Interviewer: The target is a SnoaL-like domain-containing protein, with this sequence: MSQEETNKQLAITAYQRIFGDLDATGVDQYMSSTFIQHNPTTPDGPEGVKALLQMLISQGVPKQKIMFKHVVAEGDTVFLHSRYEMAGKEWRFIDIYRIEDGKLAEHWDAMMPMPDERGNNNSMF

The starting minibinder is: SDDEDEDLEMAKSAMLKMLKAMAKNYPDHAPEFKKLLKELKKNDAKDNAEKLKEVMREAFEKVMEVLSQ

This is the structural model for those sequences.
């Protein structure tokens, strides 16, 4: 299995464990101790991810099987296109992770919820 | 319980950081986010956990509403 395929499987497994299962021990297992967060609304570092998980749990975000539409690797970077349910809405995420030494080392994202009014009838997924 | 209070305080810390970022990045909504920040800071898990949870829910809903626009 190529390094890029290995990186894809790592990112999928980690994302499910952390954000699908809402399991903070997944942070310890899959994220670098020096994890870097680029989403400006989210706390930095692995401890920032744990705090975010507690916030999501406190707000009733369900444990869920993450639906991945596209997963693409380029070098040490993996792009995850997924569906996520949050705040009573379906969201579409692009999450970008840099992998270093078998760990998630760095993160960026973009996200969009299903809007109330639509310009077309096609699925967002 | 003490564990539940610690979890709620951790959730609160994340929400405070998020509200600060939202107020700065969405100035048309800043007064509402700043009001929610003040309300969150008034409440802690040990003294008034139920009020803290209410303010947390209100804050989360507002953040998601603004991000949905």
């Amino acid at each position: 299995m190529s390094q890029e395929e290995t990186n894809k499987q790592l990112a999928i497994t980690a994302y499910q464990r952390i954000f699908g299962d809402l399991d903070a021990t997944g942070v310890d297992q899959y994220m670098s101790s020096t994890f870097i967060q680029h989403n400006p609304t989210t706390p930095d570092g692995p401890e920032g991810v744990k705090a975010l998980l507690q916030m999501l749990i406190s707000q009733g975000v369900p444990k869920q099987k993450i639906m991945f539409k596209h997963v693409v690797a380029e070098g040490d970077t993996v792009f995850l296109h997924s569906r996520y349910e949050m705040a009573g809405k379906e969201w579409r995420f692009i999450d970008i992770y840099r992998i270093e030494d078998g760990k998630l080392a760095e993160h960026w994202d973009a996200m969009m919820p299903m809007p109330d009014e639509r310009g077309n009838n096609n699925s967002m997924f | 319980s003490d564990d539940e209070d610690e979890d709620l305080e951790m959730a609160k810390s994340a929400m405070l950081k998020m509200l600060k970022a939202m107020a700065k990045n969405y100035p048309d909504h800043a007064p509402e986010f700043k009001k929610l920040l003040k309300e969150l800071k008034k409440n802690d898990a040990k003294d008034n956990a139920e009020k803290l949870k209410e303010v947390m829910r209100e804050a989360f809903e507002k953040v998601m509403e603004v991000l949905s626009q």

Designer: Every structure and binding effect here is a model's prediction, presumably a sensible guess, but never a measurement.

Interviewer: What does M18A do to the binder?

Designer: M18, on helix 1, rests against the target's T41 and M55. Predicted affinity falls sharply with alanine, and the model cannot place the binder reliably. Alanine is probably too short to bridge those residues as methionine does.

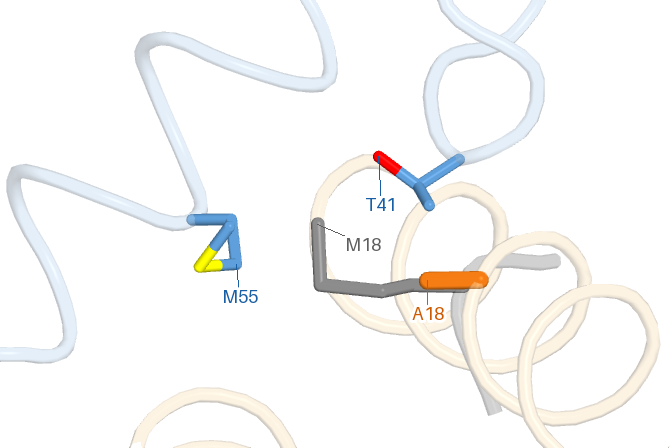
M18A beside target T41 and M55, with the old side chain gray, the new one orange and target residues blue. Dashes in these pictures mark polar contacts in a single prediction; the discussion ignores those that don't recur across predictions.

Interviewer: And M56Q, on helix 3?

Designer: M56 only grazes target M55, S58 and Q59. The mutant underperforms in silico. Glutamine still brushes S58 and Q59, while binder A14 gains target M55 and binder F60 loses target M86. Even a peripheral residue may influence how the helices sit.

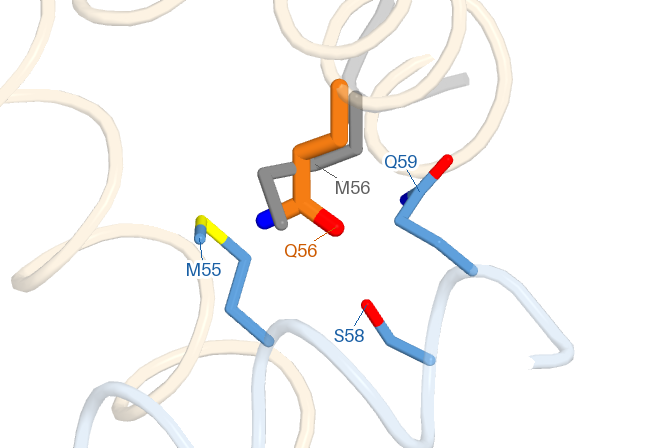
M56Q with target M55, S58 and Q59.

Interviewer: What about A14Q?

Designer: A14, on helix 1, lies against target A51. Glutamine makes the design far less likely to bind, by the model. No dependable pose emerges, perhaps because there is too little room for a longer side chain.

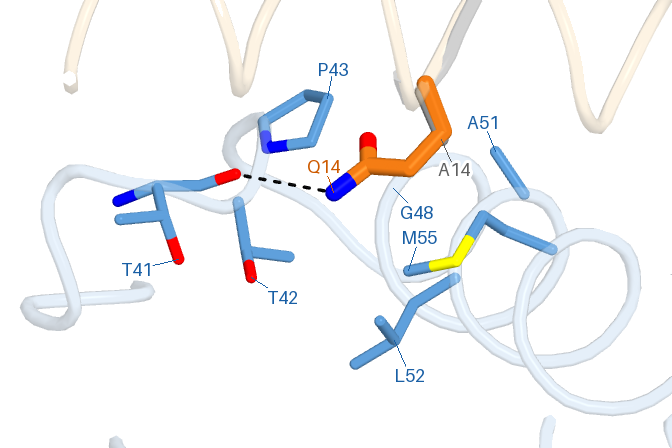
A14Q among target T41, T42, P43, G48, A51, L52 and M55.

Interviewer: How does M64Y fare?

Designer: M64, on helix 3, touches target A87 and W91. The mutation is predicted to impair binding. Tyrosine keeps W91 but trades A87 for M86, and binder S68 reaches target P113. A rigid ring may fit this patch less well than flexible methionine.

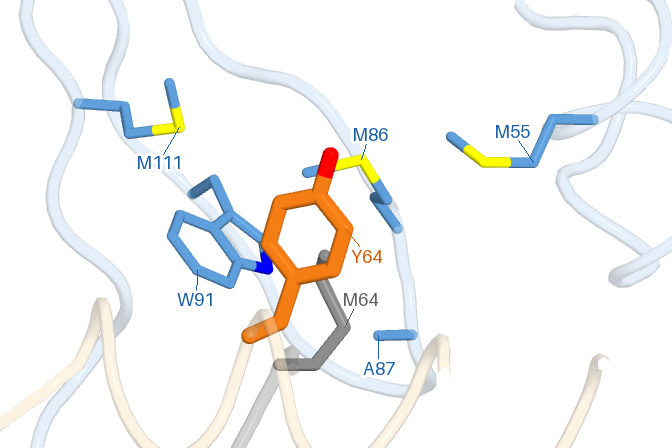
M64Y with target M55, M86, A87, W91 and M111.

Interviewer: What happens with A21I?

Designer: A21, on helix 1, just skims the target's loop at P40 and T41. Predicted affinity falls. Isoleucine makes the same faint contacts, while binder F60 exchanges target M86 for L56. The added bulk may nudge the binder without gripping the loop.

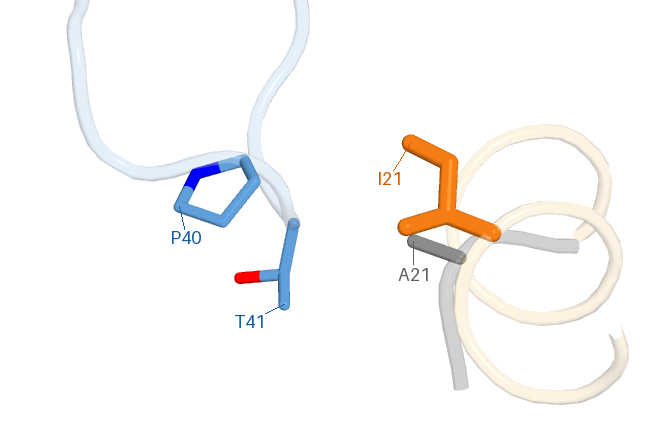
A21I beside target P40 and T41.

Interviewer: And F60W?

Designer: F60, on helix 3, sits against target M55, Q59, M86 and A87. This mutant outperforms the starting design in silico and becomes the incumbent. Tryptophan keeps M55, Q59 and A87, gives up M86, and adds L56 and V61; binder A14 also meets target M55. The larger ring probably fills this mostly hydrophobic site more fully.

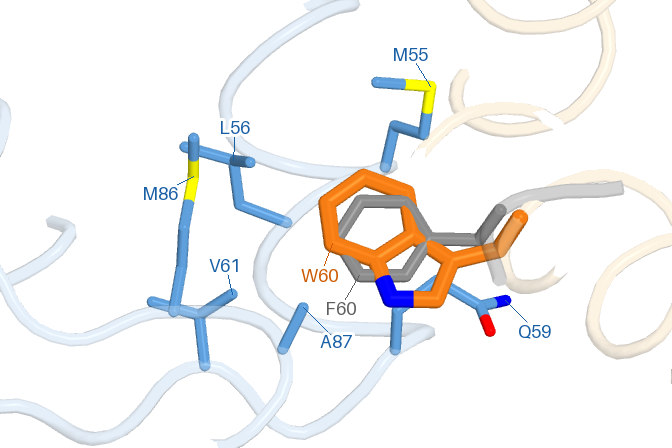
F60W among target M55, L56, Q59, V61, M86 and A87.

Interviewer: With W60 in place, what does M10W do?

Designer: M10, on helix 1, lies along the target's helix at K50, A51 and Q54. Tryptophan here is predicted to impair binding severely. The model settles on no convincing arrangement, which suggests that the broad ring cannot fit where a slender chain does.

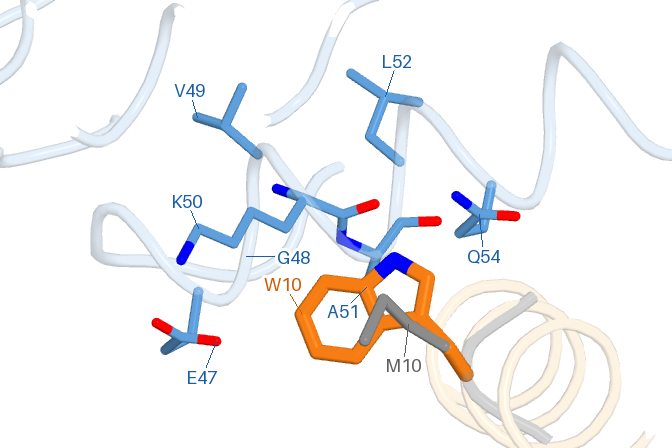
M10W laid onto the earlier design's pose, near target E47, K50, A51 and Q54.

Interviewer: What about D7Y and M64L together?

Designer: D7, on helix 1, touches target Q54, and binder M64 now touches target A87. The double mutant is much less likely to bind, by the model. With no trustworthy pose, the contacts offer no explanation, and neither mutation can be singled out.

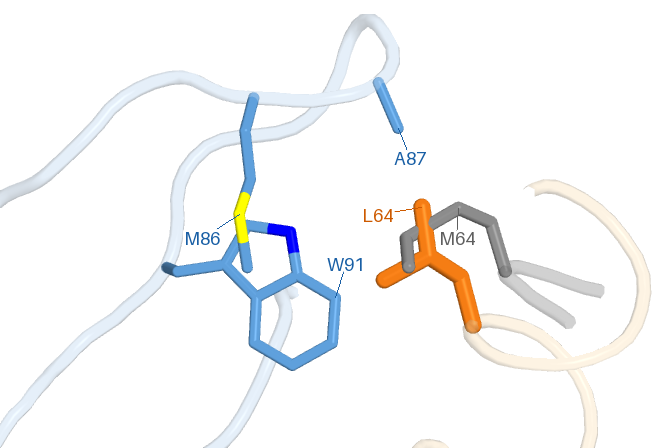
M64L with target M86, A87 and W91.

Interviewer: And A14V with L67M?

Designer: A14 contacts target A51 and M55, while L67, on helix 3, hardly reaches target W91 and P113. Predicted affinity falls steeply. Yet valine adds target P43 and L52, methionine settles against W91, and binder S68 meets target K89. More contacts need not mean a better fit. Branched valine may crowd its site, though the pair's effects cannot be separated.

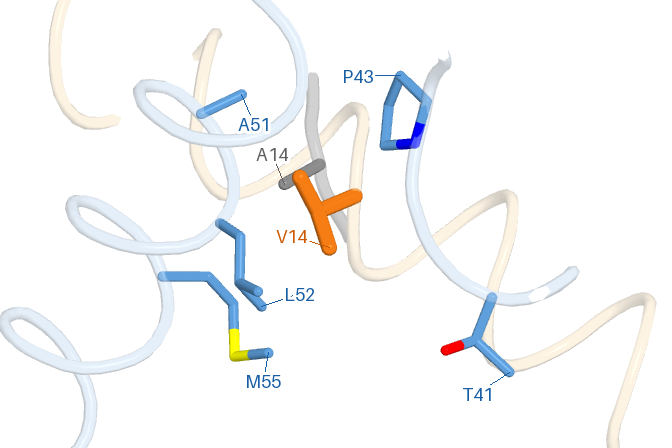
A14V among target T41, P43, A51, L52 and M55.

Interviewer: How does M10Y compare with the incumbent?

Designer: It replaces the methionine lying on target K50, A51 and Q54, and it underperforms badly in silico. Tyrosine keeps those contacts and adds a hydrogen bond to target E47, so contacts alone do not explain it. Taken with M10W, this suggests the position tolerates aromatic rings poorly.

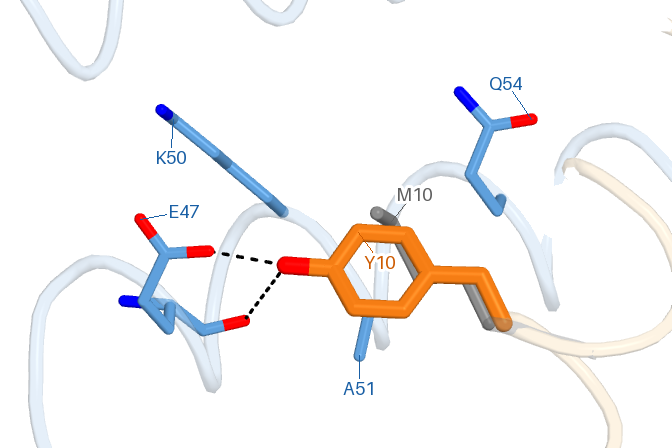
M10Y with target E47, K50, A51 and Q54.

Interviewer: What does A21L do?

Designer: In the incumbent, A21 rests on target T41. Leucine is predicted to impair binding greatly. It touches T41 and gains no other partner. As with isoleucine, a bulky side chain seems hard to accommodate beside this loop.

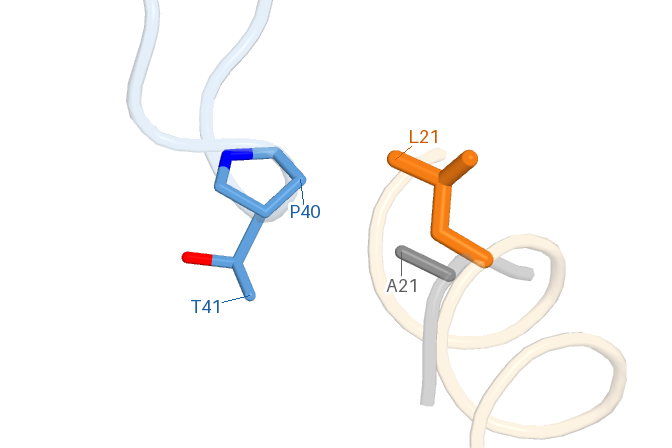
A21L beside target P40 and T41.

Interviewer: And A11M?

Designer: A11, on helix 1, nestles against target Q54 and M55. By the model, the mutant is far less likely to bind. Its placement becomes uncertain, plausibly because alanine allows a close approach between helices that methionine blocks.

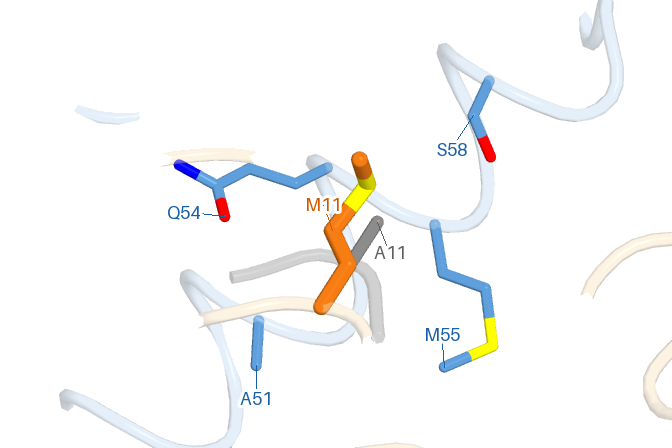
A11M with target A51, Q54, M55 and S58.

Interviewer: What about M56L?

Designer: Binder M56 has only glancing contact with target M55, S58 and Q59. Predicted affinity falls with leucine, which retains just a light touch on Q59. Since polar glutamine and hydrophobic leucine both lose ground, methionine's particular reach and shape may matter.

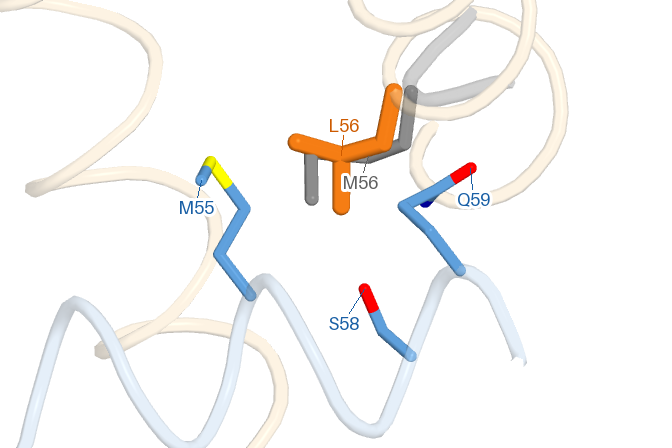
M56L with target M55, S58 and Q59.

Interviewer: How do K17G and M18D fare together?

Designer: On helix 1, K17 leans on target P43 and M18 on target M55. The pair underperforms by a wide margin in silico, yielding no reliable complex. Glycine may loosen the helix, and aspartate would put a charge against a hydrophobic side chain; either or both could be responsible.

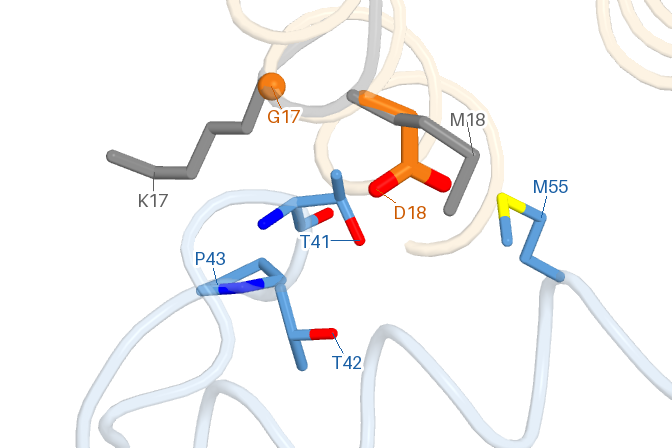
K17G and M18D laid onto the earlier design's pose, with target T41, T42, P43 and M55.

Interviewer: And K17H?

Designer: Again the lysine on target P43 is replaced. Predicted affinity rises sharply, and this mutant becomes the incumbent. Histidine hydrogen-bonds to the backbone of target P40 and T42 and fits against T41, T42 and P43. Its compact ring can donate and accept hydrogen bonds, which probably suits the loop's exposed backbone.

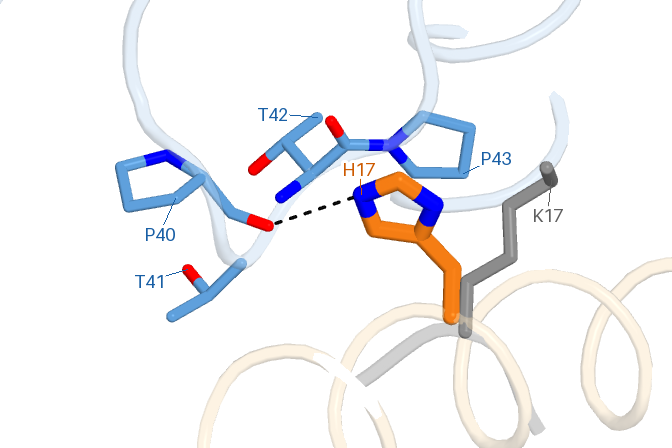
K17H with target P40, T41, T42 and P43.

Interviewer: On top of H17 and W60, what do D7K and N25M do?

Designer: Both are on helix 1, where D7 contacts target Q54 and N25 scarcely meets target P40. Together they are predicted to improve binding, so both join the incumbent. Lysine keeps Q54, and methionine rests on target T41. The new packing or the charge reversal could help, but neither is isolated.

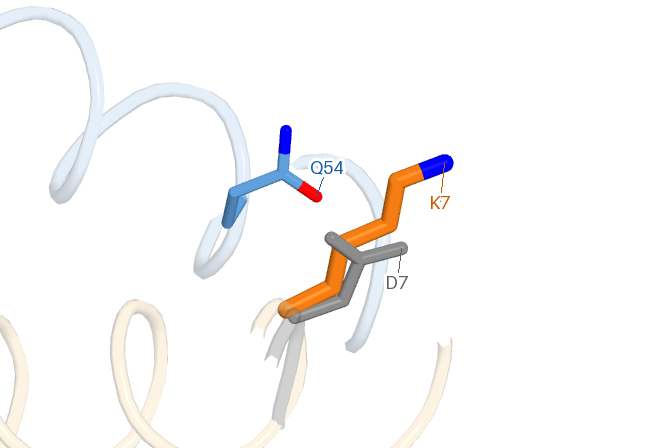
D7K beside target Q54.

Interviewer: What about R57K?

Designer: R57, on helix 3, lies against target Q59 and hydrogen-bonds to its backbone and side chain. Predicted affinity is essentially unchanged, and the incumbent keeps arginine. Lysine only brushes Q59, so those hydrogen bonds appear to contribute little.

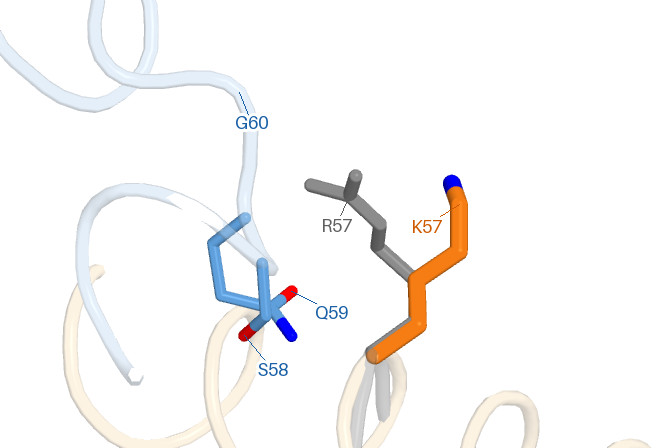
R57K with target S58, Q59 and G60.

Interviewer: And A14Q on this incumbent?

Designer: A14 sits against target A51 and M55. The mutant underperforms heavily in silico. This time there is a pose, with glutamine on target M55 and Q59, but binder H17 and R57 lose their hydrogen bonds to the backbone of target T42 and Q59, respectively. The longer side chain probably pushes the binder out of position.

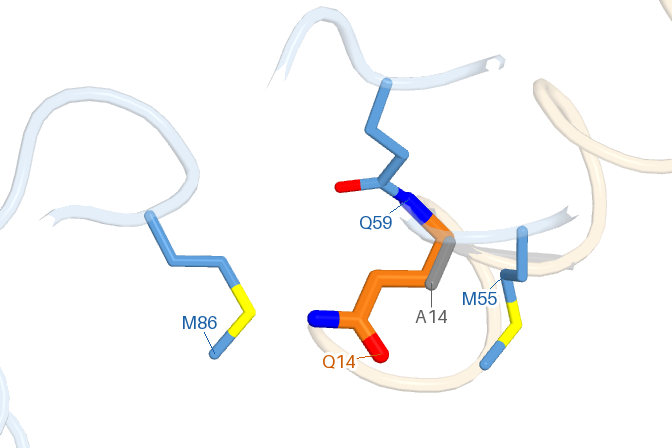
A14Q with the old binder laid onto the new pose, near target M55, Q59 and M86.

Interviewer: Which design comes out best overall?

Designer: The one carrying D7K, K17H, N25M and F60W. It far outperforms the start in silico, and its interface is predicted with confidence. Its sequence is: SDDEDEKLEMAKSAMLHMLKAMAKMYPDHAPEFKKLLKELKKNDAKDNAEKLKEVMREAWEKVMEVLSQ

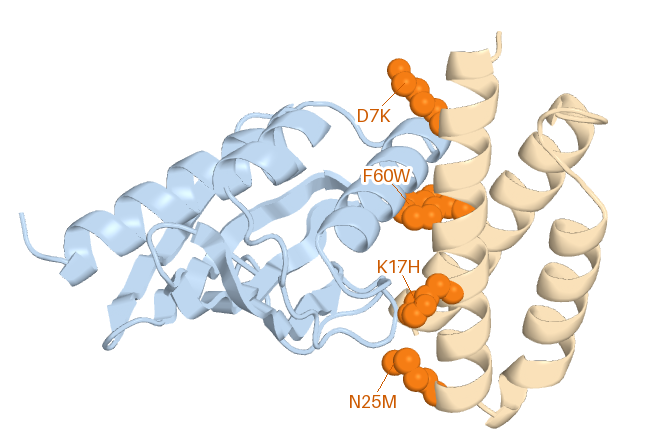
The whole final complex, with the target pale blue, the binder pale orange and the side chains changed by D7K, K17H, N25M and F60W as orange spheres.

Interviewer: What does this target want from a binder?

Designer: The predictions favor hydrophobic packing around target M55, supplied by binder A11, A14, M15, M18 and W60. They favor a large aromatic at binder position 60, reaching target L56 and V61, and histidine at 17 to hydrogen-bond with the backbone of the target's P40 to T42 loop.

On the binder, small alanine is preferred at 11, 14 and 21, and flexible methionine over the alternatives tried at 10, 18, 56 and 64. K7 and M25 are supported only as a pair, while 57 accepts arginine or lysine. The predictions argue against enlarging those alanines, shortening M18, or putting aromatic rings at 10 or tyrosine at 64, even where a change adds contacts.